Substitutions in a Minibinder Directed at Roseivirga Thioredoxin

The target is thioredoxin from Roseivirga.

Target sequence: MKGKFDALVSQDQPVLVDFYADWCGPCQMMVPVLKEVAQEMGDRLKVIKVDVDKNQPIAQRFGVRSIPMLILFKSGEIQWKKAGAITKRELTQLLSQV

Starting binder sequence: GEKEEIEYMLRIGAEDLIKQAIELIYAIIRFLIIKKSRNSKKLSKEEIKYLMKEIMKKMRRFEFPLNSFIALRRRFRGEEEDEEEQD

Folding the sequences together gives this model.
Amino acid sequence: MKGKFDALVSQDQPVLVDFYADWCGPCQMMVPVLKEVAQEMGDRLKVIKVDVDKNQPIAQRFGVRSIPMLILFKSGEIQWKKAGAITKRELTQLLSQV
Amino acid sequence: GEKEEIEYMLRIGAEDLIKQAIELIYAIIRFLIIKKSRNSKKLSKEEIKYLMKEIMKKMRRFEFPLNSFIALRRRFRGEEEDEEEQD
Repeated sequence: MKGKFDALVSQDQPVLVDFYADWCGPCQMMVPVLKEVAQEMGDRLKVIKVDVDKNQPIAQRFGVRSIPMLILFKSGEIQWKKAGAITKRELTQLLSQV
Repeated sequence: GEKEEIEYMLRIGAEDLIKQAIELIYAIIRFLIIKKSRNSKKLSKEEIKYLMKEIMKKMRRFEFPLNSFIALRRRFRGEEEDEEEQD
């Protein structure tokens, strides 16, 4: 996924990356939030999920020291990072600012 | 509303942290029990590598959620509200 990750986050379309792990209870709270936001935004937002156990170099590259962690990319550049679970309302507000 | 949602997220996060802490403690206790059961005989290099790998796995599983919980708690306690008002 490493080479494909760079291609995915370099698109003109904003890319929201969810860093998670299967053993992380709070990470599961983000699943319905991300699903609803993805449905509402359609083609205006791409959501990808990165398992930190399977993709340790990617997590290290972006300094991910907490999960869940959300990072928004636009044209390959980080717009913001948010550590910890967030509400749909908070995520929608963050997405509207970019 | 949203405050109740954040309080729920904090409770789930705390419960998950307790679970991960127990798993880490168990990994350490398992190492100590195996060492004691050997009656002063040395653990093999392979046994030490395995036990350390298990401890390090549980450490990672505890550290990442802990950092996220700390960040969420700060937002709930209003520390980020002070930062937002500085604009």

All structures and outcomes below are predictions from a structural model, plausible but never verified by measurement.

1. The P65->M variant, altered in the binder's second helix, is built from the starting design and is predicted to be a much stronger binder. Proline reaches only target W23, whereas methionine also lies against target C24 and P26, and the binder's neighbouring F64 gains contact with W23. A long, flexible, nonpolar side chain plausibly covers this hydrophobic patch better, and removing proline may also ease the helix. This variant becomes the working design.

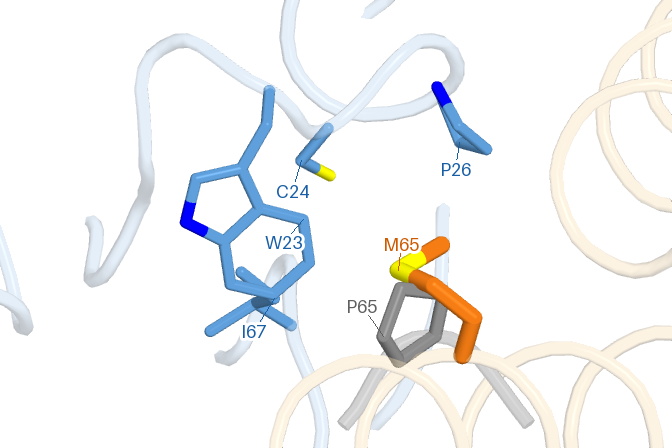
P65->M beside target W23, C24, P26 and I67, with the old side chain in gray, the new one in orange and target residues in blue. Only one of the repeated predictions is pictured each time, with dashes for its possible hydrogen bonds; a bond that most other predictions lack is treated as absent in the text.

2. Together, I12->V and D16->S in the first helix are predicted to make the binder hold the target more tightly. Valine keeps isoleucine's contacts with target P26 and M29 and adds G25. Serine preserves aspartate's hydrogen bond to the target G25 backbone but no longer touches P26. Elsewhere, binder R61 gains a salt bridge to target D53, while binder R75 loses a hydrogen bond to the target A83 backbone. Smaller side chains may let the helix settle closer, although neither substitution can be credited alone. Both are carried forward.

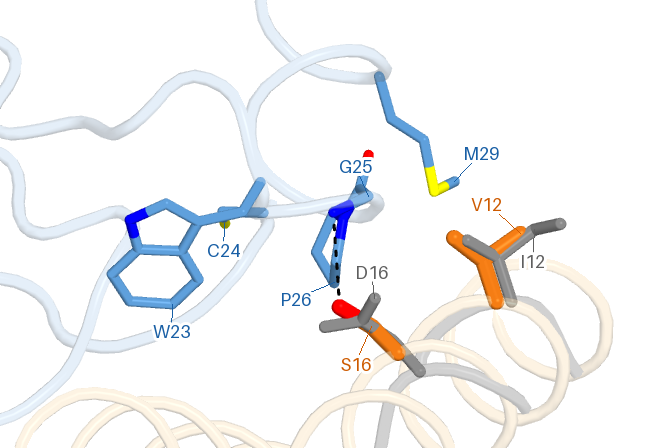
I12->V and D16->S near target W23, C24, G25, P26 and M29.

3. The sequence containing E5->Q, in the first helix, is expected to bind with essentially unchanged tightness. Glutamine rests against target T87 just as the similarly sized glutamate does, which suggests that this contact does not depend on charge. The working design keeps E5.

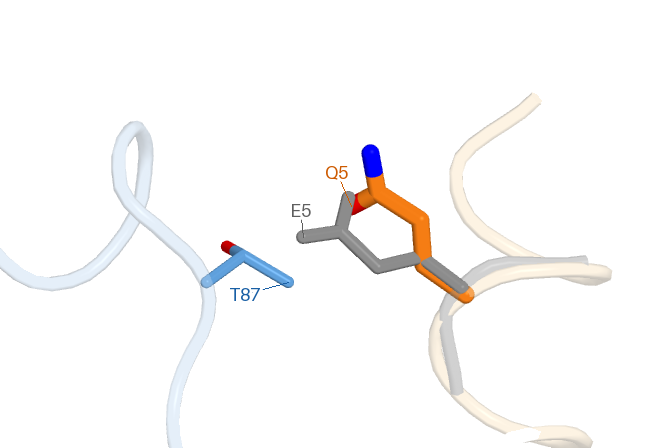
E5->Q next to target T87.

4. The R75->A variant, changed in the second helix, is predicted to be neither stronger nor weaker than the working design. Arginine forms a salt bridge with target E90 and a hydrogen bond to the target A85 backbone, but also presses against the like-charged target K82. Alanine makes no stable contact, while binder F64 and L72 pick up target V64 and A85, respectively. Relief from repulsion and the new packing may offset the lost polar bonds. The substitution is not adopted here.

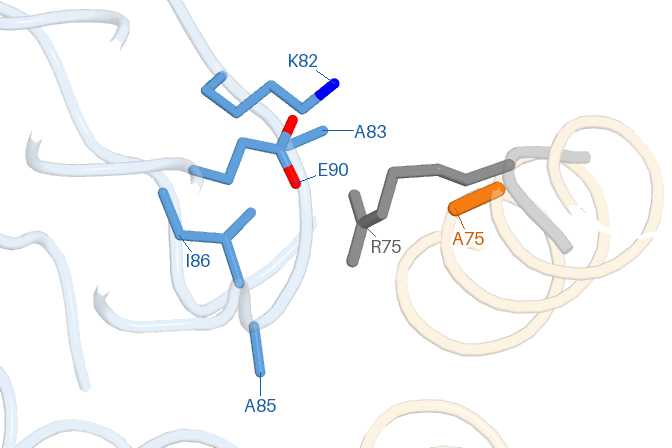
R75->A near target K82, A83, A85, I86 and E90.

5. With F64->Y and L72->H in the second helix, the binder is predicted to grip the target about as before. Tyrosine retains phenylalanine's contacts with target W23, V52, R65 and I67 and adds V64 and S66. Histidine hydrogen-bonds to the backbone of target A85, which leucine only grazes, and binder R75 regains its bond to the target A83 backbone. However, binder R60 loses a hydrogen bond to the target V52 backbone and its contact with target Q56. Gains and losses may cancel, and neither substitution is kept.

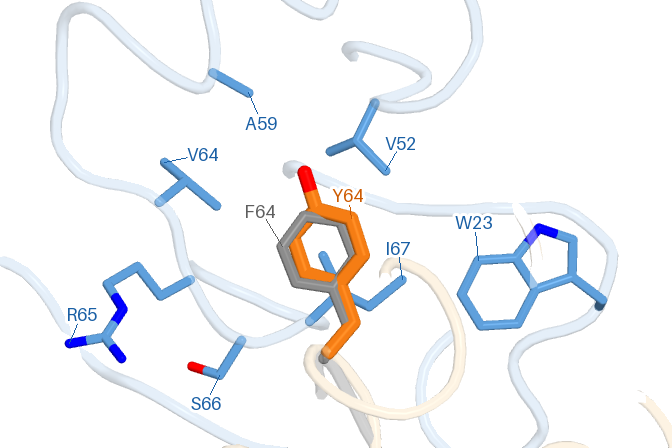
F64->Y among target W23, V52, V64, R65, S66 and I67.

6. The sequence carrying L43->V and F64->Y shows no clear change in computed affinity. Binder position 43 lies in a loop and has no lasting contact with the target as either residue, so this variant mainly reports on the tyrosine. It again adds target V64 and S66, while binder R60 lets go of target V52, D53 and Q56. The extra hydroxyl seems to be accommodated at the expense of R60, with no net benefit. The working design is unchanged.

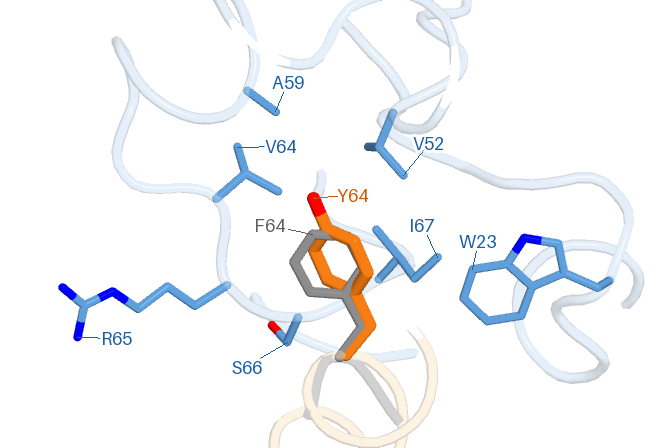
F64->Y with target W23, V52, A59 and the stretch from V64 to I67.

7. The S16->V variant, altered in the first helix, is the weaker binder in the prediction. Serine hydrogen-bonds to the target G25 backbone, whereas valine has no polar group with which to do so and instead leans on target P26. That nonpolar contact appears to be a poor exchange for the hydrogen bond, and S16 stays.

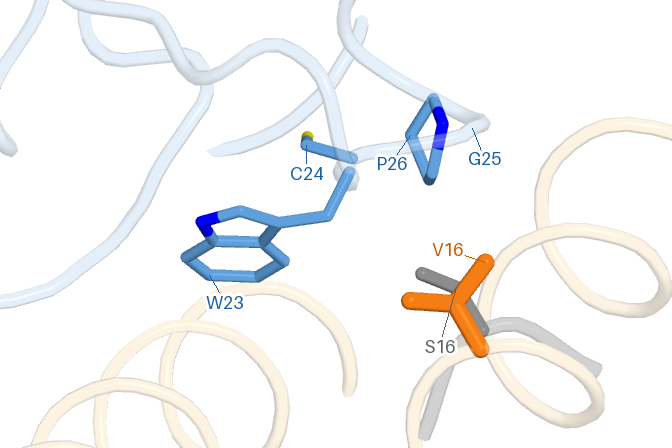
S16->V beside target W23, C24, G25 and P26.

8. Combined, R61->Y and S68->T in the second helix are predicted to loosen binding greatly. In the working design, R61 lies against target W23 and pairs with target D53, while S68 hydrogen-bonds to the target I67 backbone. The variant cannot be placed reliably on the target, so its contacts are unknown. Tyrosine cannot form the salt bridge, and threonine's extra methyl group may crowd a close backbone contact, but either or both could be responsible. Both are discarded.

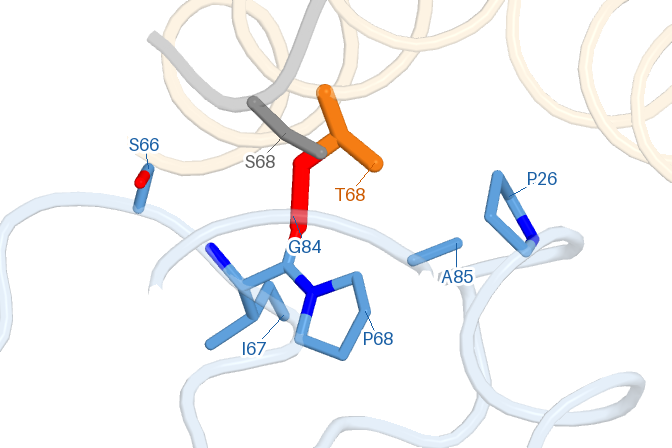
S68->T near target P26, S66, I67, P68, G84 and A85.

9. The sequence containing V12->T and Q20->R, both in the first helix, is expected to bind about as tightly as the working design. Threonine resembles valine in shape and meets the same target residues, G25, P26 and M29. Arginine keeps glutamine's contact with target W23 and adds a hydrogen bond to its backbone, and binder R75 bonds to the target A83 backbone. The added bonds bring no evident gain, though they could mask a cost of the more polar threonine. Neither substitution is retained.

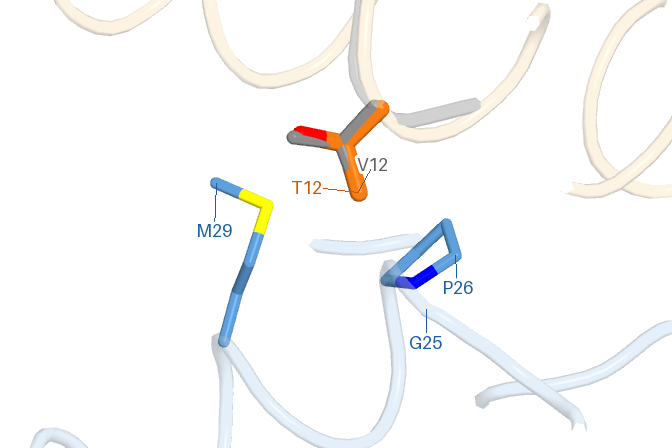
V12->T against target G25, P26 and M29.

10. The variant with M9->H in the first helix and R75->A in the second is predicted to be weaker than the working design. Methionine spans target M29, A85, I86 and T87, but histidine reaches only M29 and A85. Alanine again gives up the arginine's contacts. Binder F64 gains target V64, while binder E5 and A71 lose target T87 and A83, respectively. Since R75->A alone is about neutral, histidine is the likelier cause, its rigid, polar ring presumably fitting this largely nonpolar surface less well. The pair is rejected.

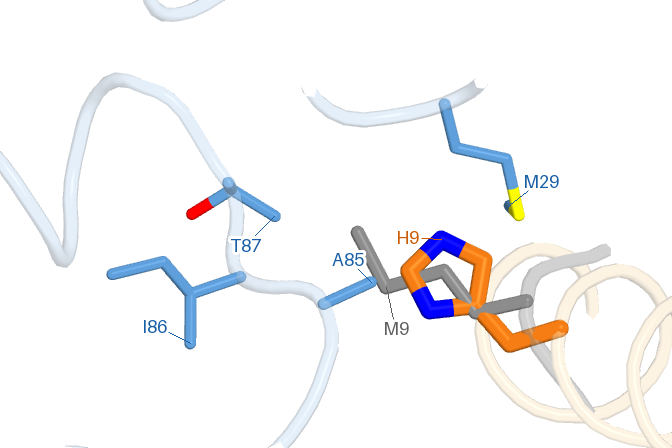
M9->H among target M29, A85, I86 and T87.

11. Introducing E2->D in the first helix and M65->L in the second leaves the modelled hold on the target much as it was. The shorter aspartate keeps the salt bridge to target R89, loses contact with T87 and no longer sits near the like-charged target E90. Leucine still covers target W23 and C24 but misses P26. Binder F64 and R75 gain hydrogen bonds to the target backbone at I67 and A83, while binder Q20 loses target W23 and binder R60 its bond to target V52. Preserving the charge at position 2 and the nonpolar character at 65 seems sufficient in this combination. The working design stands.

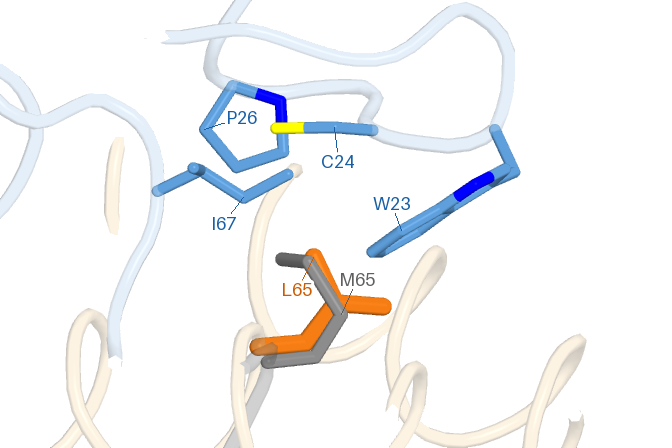
M65->L beside target W23, C24, P26 and I67.

12. The sequence containing S16->D in the first helix and N67->Y in the second is predicted to bind more loosely. Aspartate touches target P26 but, unlike in the starting design, makes no hydrogen bond to the G25 backbone. Tyrosine lies against target R65 and S66, without asparagine's hydrogen bond to the R65 backbone. Binder V12 also loses target G25, and binder R61 its salt bridge to target D53. The loss of these polar anchors probably matters, but the cost cannot be divided between the substitutions. Neither is carried forward.

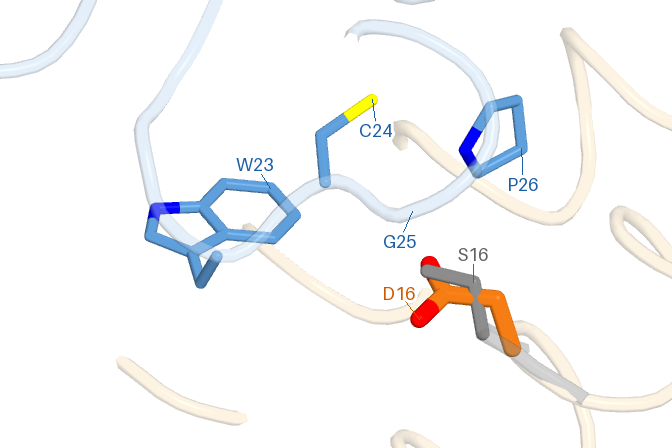
S16->D near target W23, C24, G25 and P26.

13. The variant combining R61->T and F64->D in the second helix is computed to be a far weaker binder. No dependable bound arrangement emerges. Threonine lacks the reach and charge with which R61 engages target W23 and D53, and aspartate puts a negative charge where phenylalanine nestles among target W23, V52, R65 and I67. Either change could be disruptive, and the working design keeps both original residues.

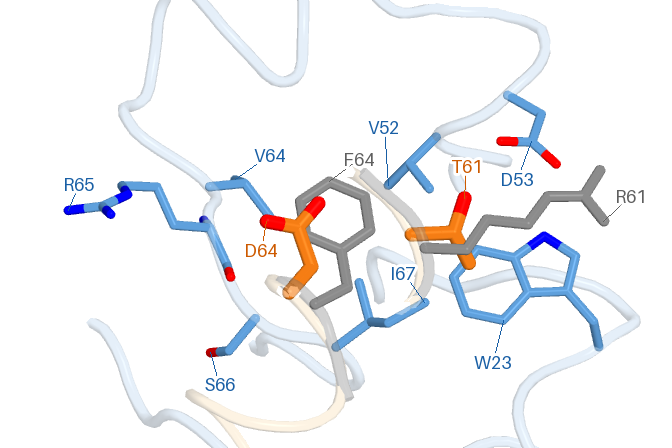
R61->T and F64->D, with the variant laid onto the earlier design's pose, near target W23, V52, D53 and V64 to I67.

14. At the same positions, R61->I and F64->M are expected to make the binder hold the target far less tightly. Isoleucine touches target A21 and D53 but cannot form a salt bridge. Methionine contacts target V52, R65, S66 and I67 and makes a backbone-to-backbone hydrogen bond with I67, yet neither new residue reaches target W23. Binder M65 trades target P26 for I67, binder R60 loses its bond to target V52, and binder A71 leaves target A83. Every variant so far that replaces R61 has fared very poorly, which implicates the arginine, although each also carries another substitution. This pair is set aside.

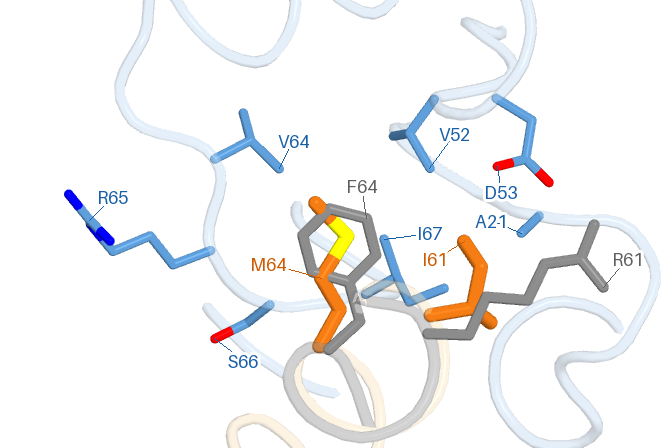
R61->I and F64->M near target A21, V52, D53 and V64 to I67.

15. The sequence containing F64->W has about the same predicted affinity as the working design. Tryptophan keeps target V52, R65 and I67 and adds V64 and S66, but loses W23. Binder Q20 and R75 gain hydrogen bonds to the target backbone at W23 and A83, while binder R60 disengages from target V52, D53 and Q56. As with tyrosine, the larger ring seems to gain surface while displacing R60. F64 is retained.

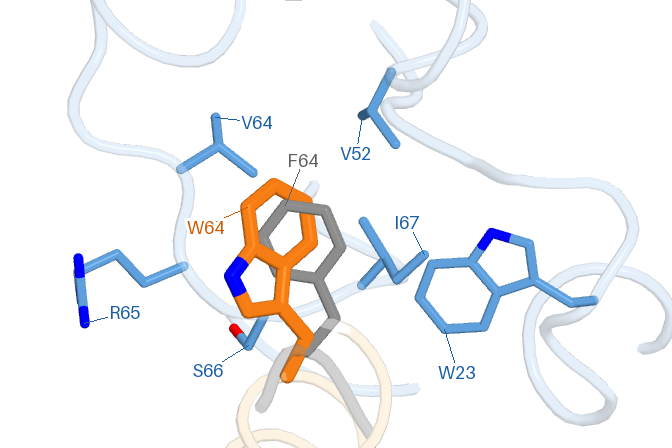
F64->W among target W23, V52, V64, R65, S66 and I67.

16. The variant with G13->A in the first helix and A71->I and R75->A in the second is predicted to be a stronger binder than the working design. Position 13 only brushes target P26 as either residue, position 71 meets target A83 before and after, and A75 relinquishes the arginine's contacts with target K82, A85 and E90. These contacts do not explain the gain. Alanine may stabilize the helix better than glycine, and isoleucine may cover A83 more fully, but neither is tested alone, and R75->A by itself is about neutral. All three are carried forward.

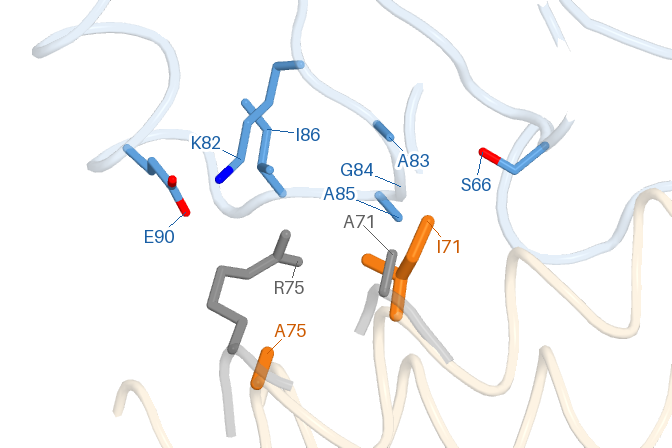
A71->I and R75->A near target S66, K82, A83, G84, A85, I86 and E90.

This last variant is the best design overall and is predicted, with a confidently modelled interface, to bind far better than the starting design. It carries I12->V, G13->A, D16->S, P65->M, A71->I and R75->A.

Final binder sequence: GEKEEIEYMLRVAAESLIKQAIELIYAIIRFLIIKKSRNSKKLSKEEIKYLMKEIMKKMRRFEFMLNSFIILRRAFRGEEEDEEEQD

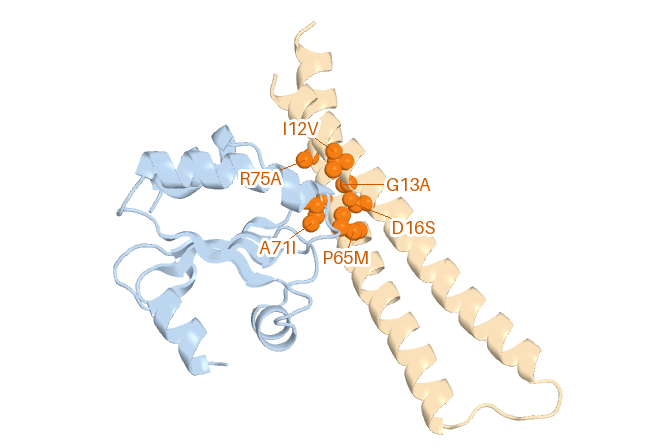
The whole final complex, with the target in pale blue, the binder in pale orange and the side chains that differ from the start as orange spheres.

For this target, the predictions favor nonpolar coverage of the surface around W23, P26 and M29, bordered by hydrogen bonds to its backbone. Binder position 65 is best served by methionine, or apparently leucine, rather than proline. Position 64 suits an aromatic ring against target V52 and I67, with nothing gained by exceeding phenylalanine. Methionine at 9 covers target M29 and A85 to T87, a small branched residue fits at 12, and isoleucine at 71 with alanine at 13 belongs to a favorable combination.

Among polar residues, the predictions favor serine at binder position 16 for the target G25 backbone and, less certainly, keeping N67 and S68 for the target backbone at R65 and I67. They also support arginine at 61 for target W23 and D53, while an acidic residue at 2 pairs with target R89. The charges at binder positions 5 and 75 appear dispensable. They argue against valine at 16, histidine at 9 and, on the evidence of paired substitutions, replacing R61 or giving up the aromatic ring at 64.